The target is a DUF2922 domain-containing protein from Staphylococcaceae. The site addressed here by an antibody Fv is mainly helical, with small contributions from a loop and a strand.

Target sequence: MAEKLVLTFNTEYDKKFNMTINDPKEGLTQADIVREANKIIAADVLRPSAGKPVSLISAKVIQTDTTVLL

Starting design: VH: QVQLVQSGAEVKKPGASVKVSCKAFGYTSTDYWMHWVRQAPGQGLEWVGWIYIKNGKTNYAQKFQGRVTMTRDTSISTAYMELSRLRSDDTAVYYCARDENFGVDLDIWGQGTMVTVSS VL: DIQMTQSPSSVSASVGDRVTIACRASESVGTLVNWYQQRPGKAPQLLIYAADKLASGVPSRFSGSGSGTDFTLTINSLQPEDFATYYCQQMKSIRVTFGGGTKLEIK

Co-folded model of the target and the binder:
């Protein structure tokens, strides 16, 4: 089972920027996620084409389960 | 023992500026936000903004954009908040508060600095 | 910005009483709410974080609960030192907001 943590940020140009983290740690709390997202914003080093991230909109875990039939 | 010590009370005239300092004792890390929060007499807490001590990045409440400047001097473990174009409704106690968890809690507060704006 | 609405604005109670203070957020904040106690003439102090977790050194007569938009602070067996003003604060947004405060007066 593959898991991905997707963080969605609003940018300085009012666009969306997604950051994907593969196989996130188990037991992450809402506070852990907000803390890490806020560290990314405060570090002020990312320059995506959509603009700098300025706030976290959502955090989702996406799980993919593949069943091979052949 | 960790504590924040702020500069002394200030009396200012309308139109002037004030700069309040907040010196950190008992730790040397720069990896935290310093928040500034004010409280007018008999009123609630009002967030002014934060500064990331490590890199100087700031975020201000909309109400204070253009009038507030937050800076720091890491060599003396001191954060500053300067508020310009003072008016009587800026009369308040101004607190600094440490946030080591980047928006999780404000665990250490300074003693407050009374700023009085009067004619 | 996320609005935080506290009720009641003030309450009078006797030593030994149980007091409940409410806080409502204008949008869901999950469990990302803190509570602060401010005694007269003093700086605020962290009381509860992450909706229901006691800060270090806080007596067990204090408790917090809630998630989403509705949060409560409860003080069981009120003590004389508990007369203070209490503030909720949302932690979801990088732009911090506080509730308007609840002043607890001891009869």

All structures, and all verdicts on whether binding strengthens, weakens or holds steady, come from computation rather than measurement. Residues are numbered sequentially along each chain, not by an antibody convention.

At the start, heavy-chain Trp33, Tyr52 and Asn55 gather around target Ala42, and heavy-chain Lys57 forms a salt bridge with target Asp44. In CDR-H3, Phe102 rests against target Arg35 and Lys39, and Val104 against target Ala31. Light-chain Thr31 and Leu32 together cover target Gln30, Ala31 and Val34, while light-chain Ile94 meets target Asn38 and Ile41. Each step modifies, and is compared with, the working design, meaning the best variant so far.

The first step combines heavy-chain N55P with light-chain T31N and I94E, and predicted binding is weaker. Proline cannot supply the hydrogen bond from Asn55 to the backbone of target Ala42, and glutamate puts a charge where Ile94 lay against target Ile41. Thr31 had bonded to target Gln30 through its backbone. The variant has no reliable pose, and no single mutation can be blamed.

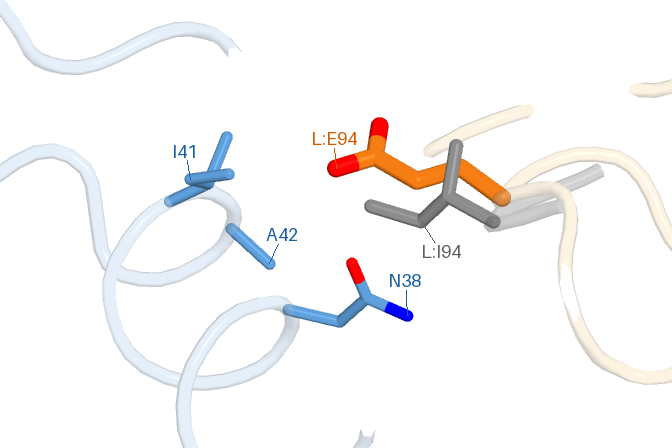
Light-chain I94E near target Asn38, Ile41 and Ala42, with the old binder overlaid on the new pose; the old side chain is gray, the new one orange and target residues blue. These views use one predicted model apiece and draw its polar contacts as dashes; the description keeps to bonds found in a majority of the models.

Heavy-chain V104I is expected to enhance affinity. Whereas valine sat against target Ala31, the larger isoleucine only grazes target Asn38. The benefit may therefore be indirect: heavy-chain Asp31 gains a salt bridge to target Lys39, and heavy-chain Tyr52 and Asn101 reach target Ala43 and Arg35, respectively. V104I enters the working design.

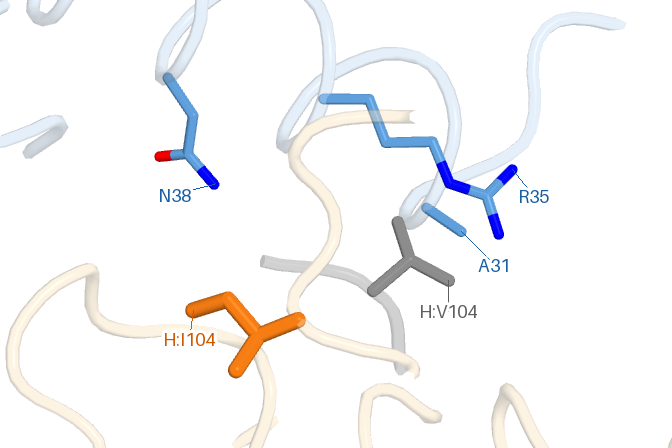
Heavy-chain V104I with target Ala31, Arg35 and Asn38.

With light-chain I94T, predicted affinity falls. In the working design this CDR-L3 isoleucine makes only glancing contact with target Asn38, Ile41 and Val54, yet the threonine variant cannot be placed with confidence. A small polar side chain probably suits this largely hydrophobic patch less well, and Ile94 stays.

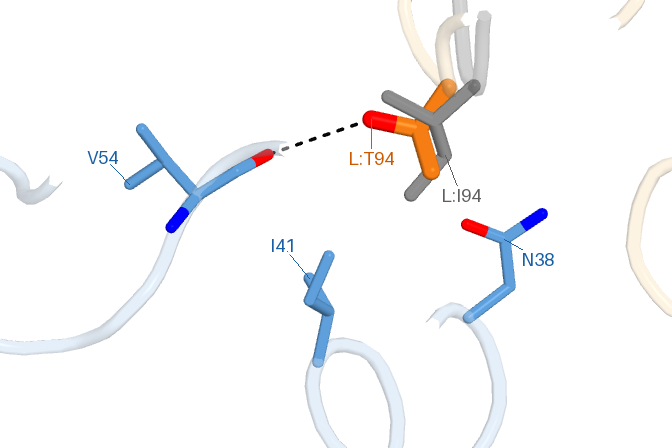
Light-chain I94T with target Asn38, Ile41 and Val54.

Light-chain L32Y is far inferior by the score. Leu32, in CDR-L1, fits against target Gln30, Ala31 and Val34, and a rigid aromatic ring may be too bulky there. That remains an inference, since no dependable pose emerges for the tyrosine variant.

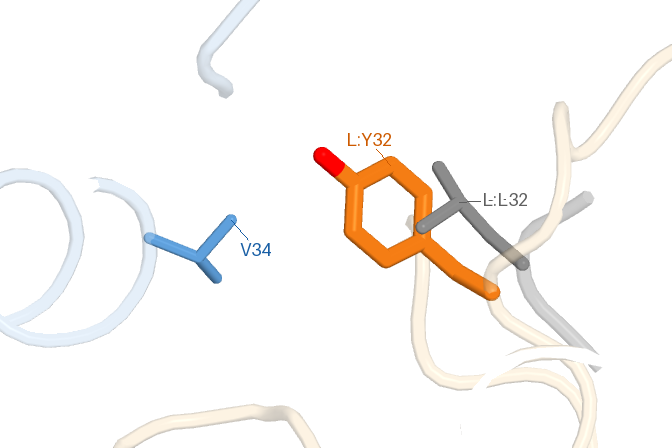
Light-chain L32Y with target Val34, the old binder overlaid on the new pose.

Heavy-chain K57H and N101G, together with light-chain M91I, are expected to reduce affinity. His57 contacts target Ala43 and Asp44 but lacks the lysine's salt bridge. Gly101 gives up the packing on target Arg35 and only brushes Glu36 and Lys39. Ile91 lies against target Arg35, with a backbone hydrogen bond, whereas methionine lay against Ala31. Because the whole pose changes, the contributions cannot be separated, and none of these mutations is kept.

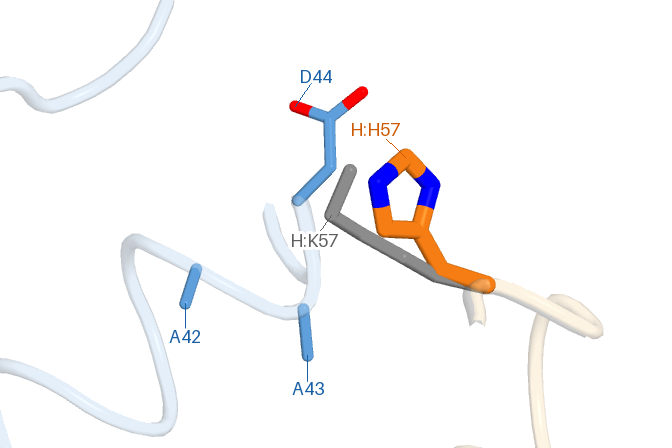
Heavy-chain K57H with target Ala42, Ala43 and Asp44, the old binder overlaid on the new pose.

The next step joins heavy-chain Y52F and N101D to light-chain L32Y, and predicted binding is much weaker. Y52F removes a hydroxyl from the ring beside target Ala42 and Ala43, and N101D adds a charge to the residue beside target Arg35. The new contacts are uncertain. Since L32Y alone produces a large drop, the result says little about the other two mutations.

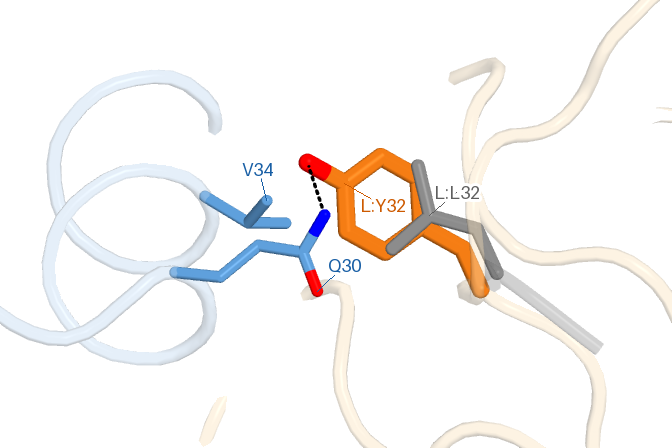
Light-chain L32Y with target Gln30 and Val34, the old binder overlaid on the new pose.

Heavy-chain N101E, made alone, lowers predicted affinity sharply. Asn101 rests on target Arg35, so an acidic replacement might seem a natural partner, but no credible pose results. The longer, charged side chain may disturb the fit of CDR-H3; a nearby opposite charge does not guarantee a salt bridge.

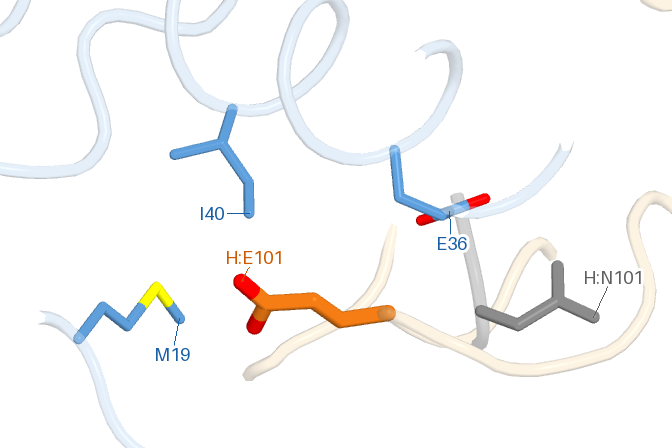
Heavy-chain N101E with target Met19, Glu36 and Ile40, the old binder overlaid on the new pose.

Light-chain M91S leaves predicted binding about the same. The methionine's packing against target Ala31 gives way to a faint contact with Val34. Heavy-chain Asp31 also loses its salt bridge to target Lys39, and heavy-chain Tyr52 its contact with target Ala43. These interactions appear dispensable here, but without a gain the working design is unchanged.

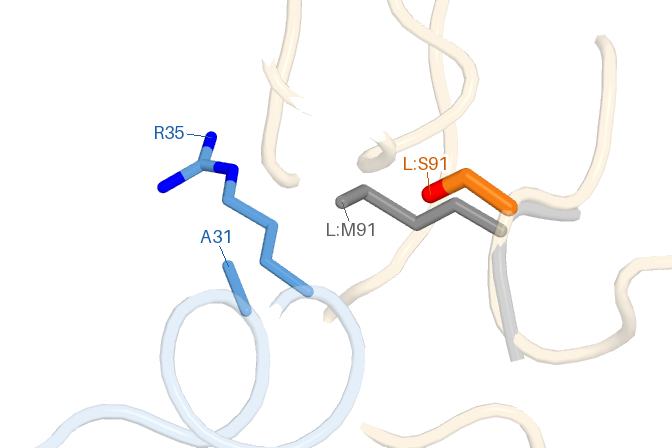
Light-chain M91S with target Ala31 and Arg35.

When light-chain M91S is combined with light-chain K92L and heavy-chain W33L, predicted affinity rises. Lys92 scarcely reached target Val34, whereas Leu92 packs against it and forms a backbone hydrogen bond to target Asn38. Ser91 contacts the target only lightly, and Leu33 keeps just a trace of the tryptophan's packing on target Asn38 and Ala42, both of which heavy-chain Phe102 now covers. Heavy-chain Asp105, meanwhile, loses a salt bridge to target Arg35. Better hydrophobic matching plausibly outweighs the losses, although no one mutation can be credited. All three are carried forward.

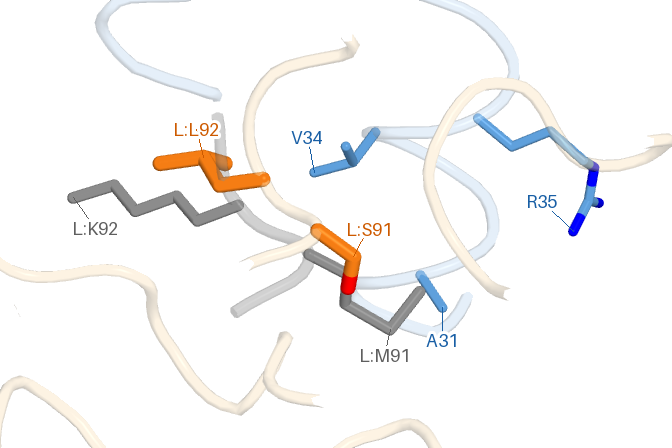
Light-chain M91S and K92L with target Ala31, Val34 and Arg35.

Heavy-chain F102S is expected to reduce affinity greatly. Phe102 spans target Asn38, Lys39 and Ala42 while its backbone bonds to Asn38. Serine could in principle keep that bond, but it cannot replace the broad surface of the ring, which probably explains why the variant finds no reliable pose.

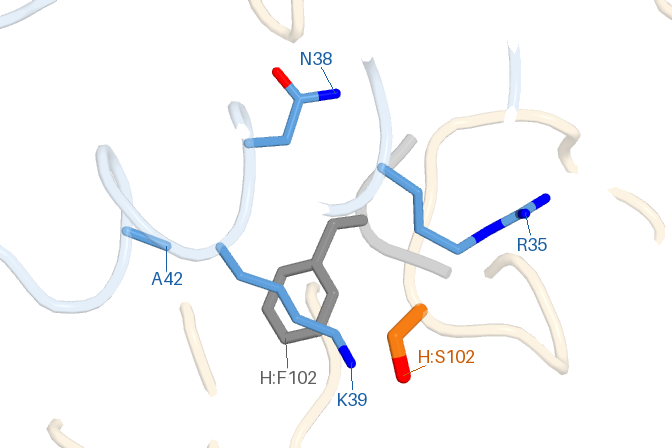
Heavy-chain F102S with target Arg35, Asn38, Lys39 and Ala42.

A variant bearing heavy-chain W50Y and light-chain L92I and I94F is level with the working design by the score. Tyr50 preserves the tryptophan's contact with target Ala42, while Ile92 sits more loosely on target Val34. Phe94 keeps target Ile41 and exchanges Asn38 for Val54, and heavy-chain Ile104 loses its packing on the helix. These hydrophobic and aromatic exchanges seem tolerated as a group, but are not adopted.

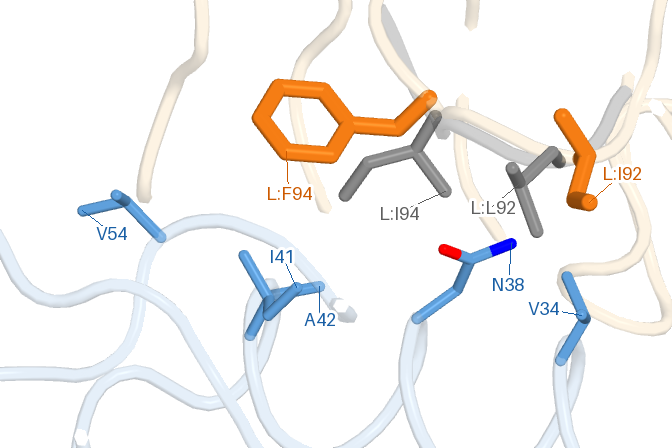
Light-chain I94F and L92I with target Val34, Asn38, Ile41, Ala42 and Val54.

Light-chain G30P makes no appreciable difference to predicted affinity. Proline settles against target Gln30, which glycine hardly touched, but the extra contact at this edge of the site brings no evident benefit. Glycine is retained.

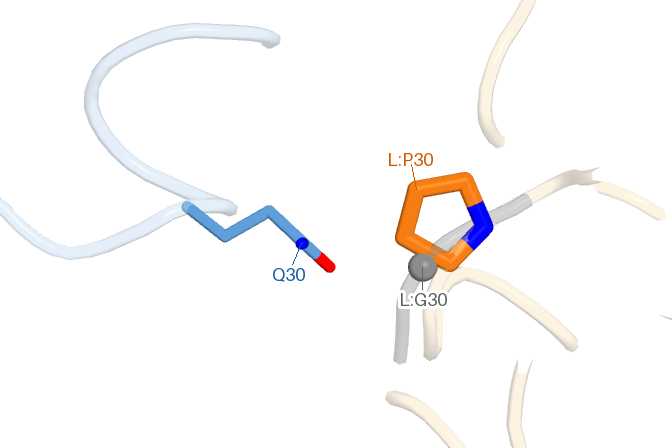
Light-chain G30P with target Gln30.

After heavy-chain K57Y, predicted binding is essentially unchanged. Lysine pairs with target Asp44 but also lies near the like-charged target Arg47. Tyrosine gives up both the attraction and the repulsion, and rests on target Ala42 and Asp44. The effects may roughly cancel, and the working design keeps Lys57.

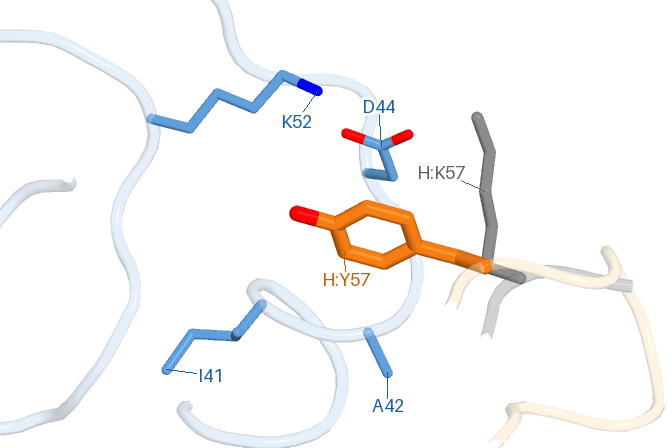
Heavy-chain K57Y with target Ile41, Ala42, Asp44 and Lys52.

Light-chain V29K is neutral by the score. Valine only skims target Gln30, and lysine makes no persistent target contact. The backbone hydrogen bond to Gln30 passes from light-chain Thr31 to Gly30, suggesting that CDR-L1 can adjust at little cost. The mutation is set aside.

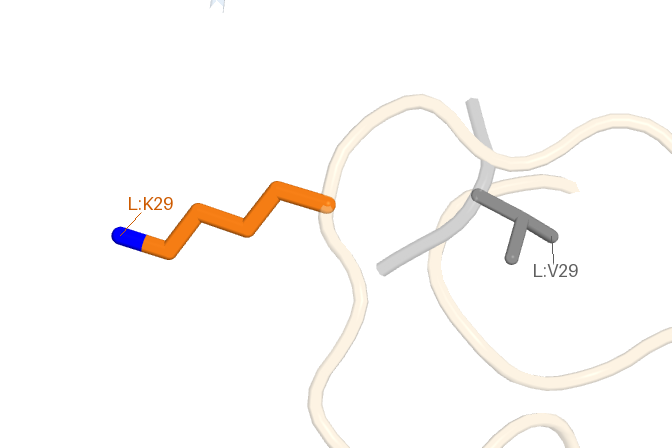
Light-chain V29K, the old binder overlaid on the new pose, with no target residue close enough to draw.

With heavy-chain N55Y, predicted binding is weaker. This CDR-H2 asparagine hydrogen-bonds to the backbone of target Ala42 and Ala43, whereas tyrosine merely leans on Ala43. Heavy-chain Ile104 also loses contact with target Val34 and Arg35. Exposed backbone seems better served by a compact amide than by a large ring, and Asn55 remains.

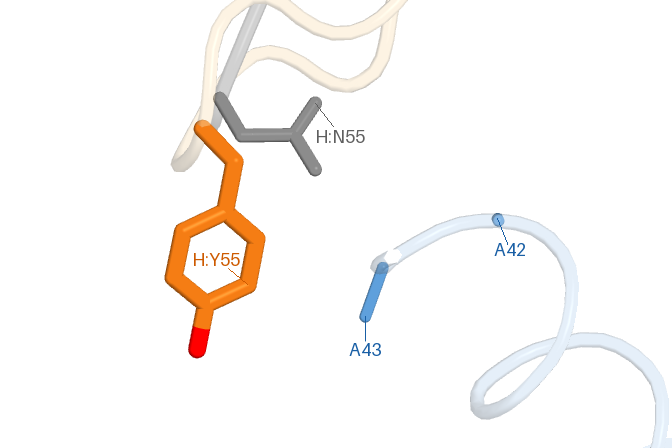
Heavy-chain N55Y with target Ala42 and Ala43.

The light-chain combination T31P, L92W and I94T is inferior by the score. Pro31 and Trp92 still contact target Gln30 and Val34, respectively, but the backbone hydrogen bonds from these positions to target Gln30 and Asn38 disappear. Thr94 holds target Asn38 and loses Ile41. I94T is already unfavorable alone in an earlier background, so the share of the other two mutations is unclear.

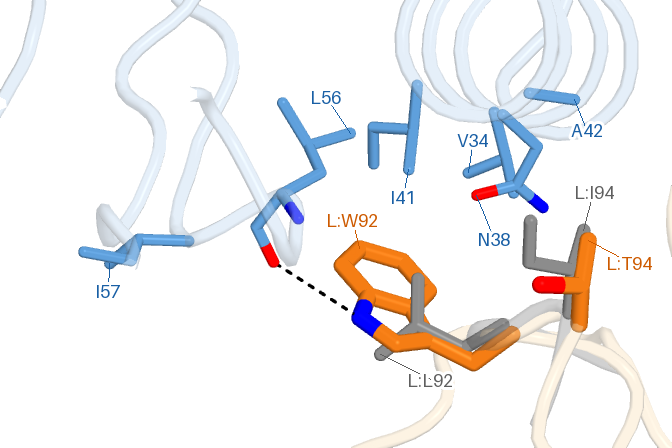
Light-chain L92W and I94T with target Val34, Asn38, Ile41, Ala42, Leu56 and Ile57.

Heavy-chain I104Y gives stronger predicted binding. By this stage isoleucine lies against target Ala31, Val34 and Arg35; tyrosine instead lies against Asn38. Heavy-chain Asp105 regains its salt bridge to target Arg35, heavy-chain Lys57 reaches target Ala42, and light-chain Leu32 returns to target Gln30, although light-chain Leu92 loses its contacts with target Val34 and Asn38. The larger ring may seat the Fv more favorably overall, and it is kept.

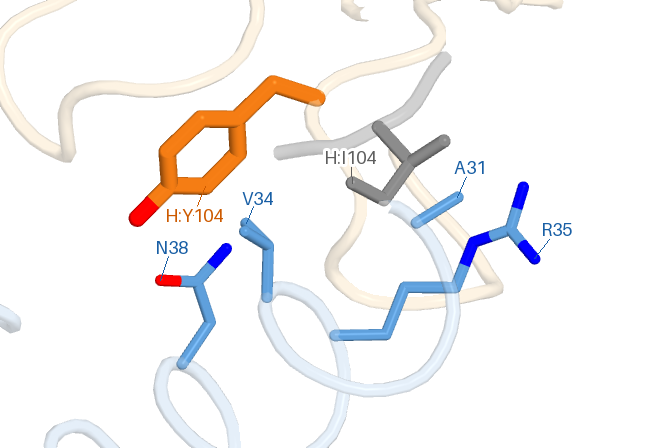
Heavy-chain I104Y with target Ala31, Val34, Arg35 and Asn38.

This variant is the best of the series. It differs from the start by heavy-chain W33L and V104Y and light-chain M91S and K92L. It is far superior to the starting design by the score, and its interface is predicted with moderate confidence.

Final design: VH: QVQLVQSGAEVKKPGASVKVSCKAFGYTSTDYLMHWVRQAPGQGLEWVGWIYIKNGKTNYAQKFQGRVTMTRDTSISTAYMELSRLRSDDTAVYYCARDENFGYDLDIWGQGTMVTVSS VL: DIQMTQSPSSVSASVGDRVTIACRASESVGTLVNWYQQRPGKAPQLLIYAADKLASGVPSRFSGSGSGTDFTLTINSLQPEDFATYYCQQSLSIRVTFGGGTKLEIK

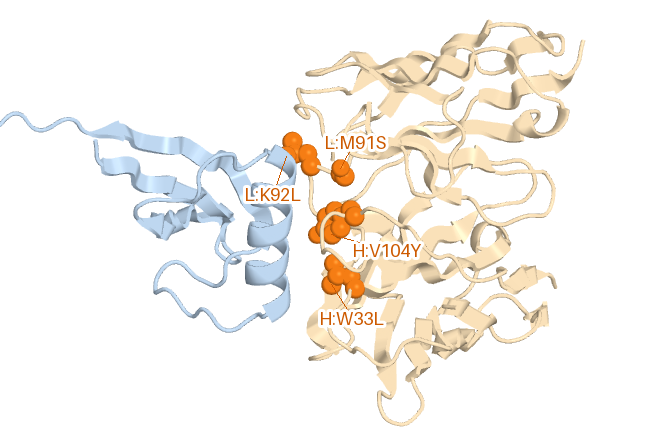
The final complex, with the target pale blue, the binder pale orange and side chains that differ from the start as orange spheres.

The predictions favor a binder that covers the middle of the target helix with aromatic side chains from CDR-H3: phenylalanine at heavy-chain 102, across target Asn38, Lys39 and Ala42, and tyrosine at heavy-chain 104, against Asn38. Target Arg35 is met by neutral heavy-chain Asn101, with heavy-chain Asp105 supplying the countercharge. At one end of the site, target Ala42 and Ala43 take aromatic packing from heavy-chain 50 and 52 and hydrogen bonds from heavy-chain Asn55, while target Asp44 accepts either lysine or tyrosine at heavy-chain 57. At the other end, target Gln30, Ala31 and Val34 favor leucine at light-chain 32, supported by a CDR-L1 backbone hydrogen bond. Target Ile41 is best matched by a sizeable hydrophobic residue at light-chain 94.

The predictions weigh most heavily against tyrosine at light-chain 32, glutamate at heavy-chain 101 and serine at heavy-chain 102. They also disfavor a polar residue at light-chain 94 and the loss of the hydrogen-bonding amide at heavy-chain 55.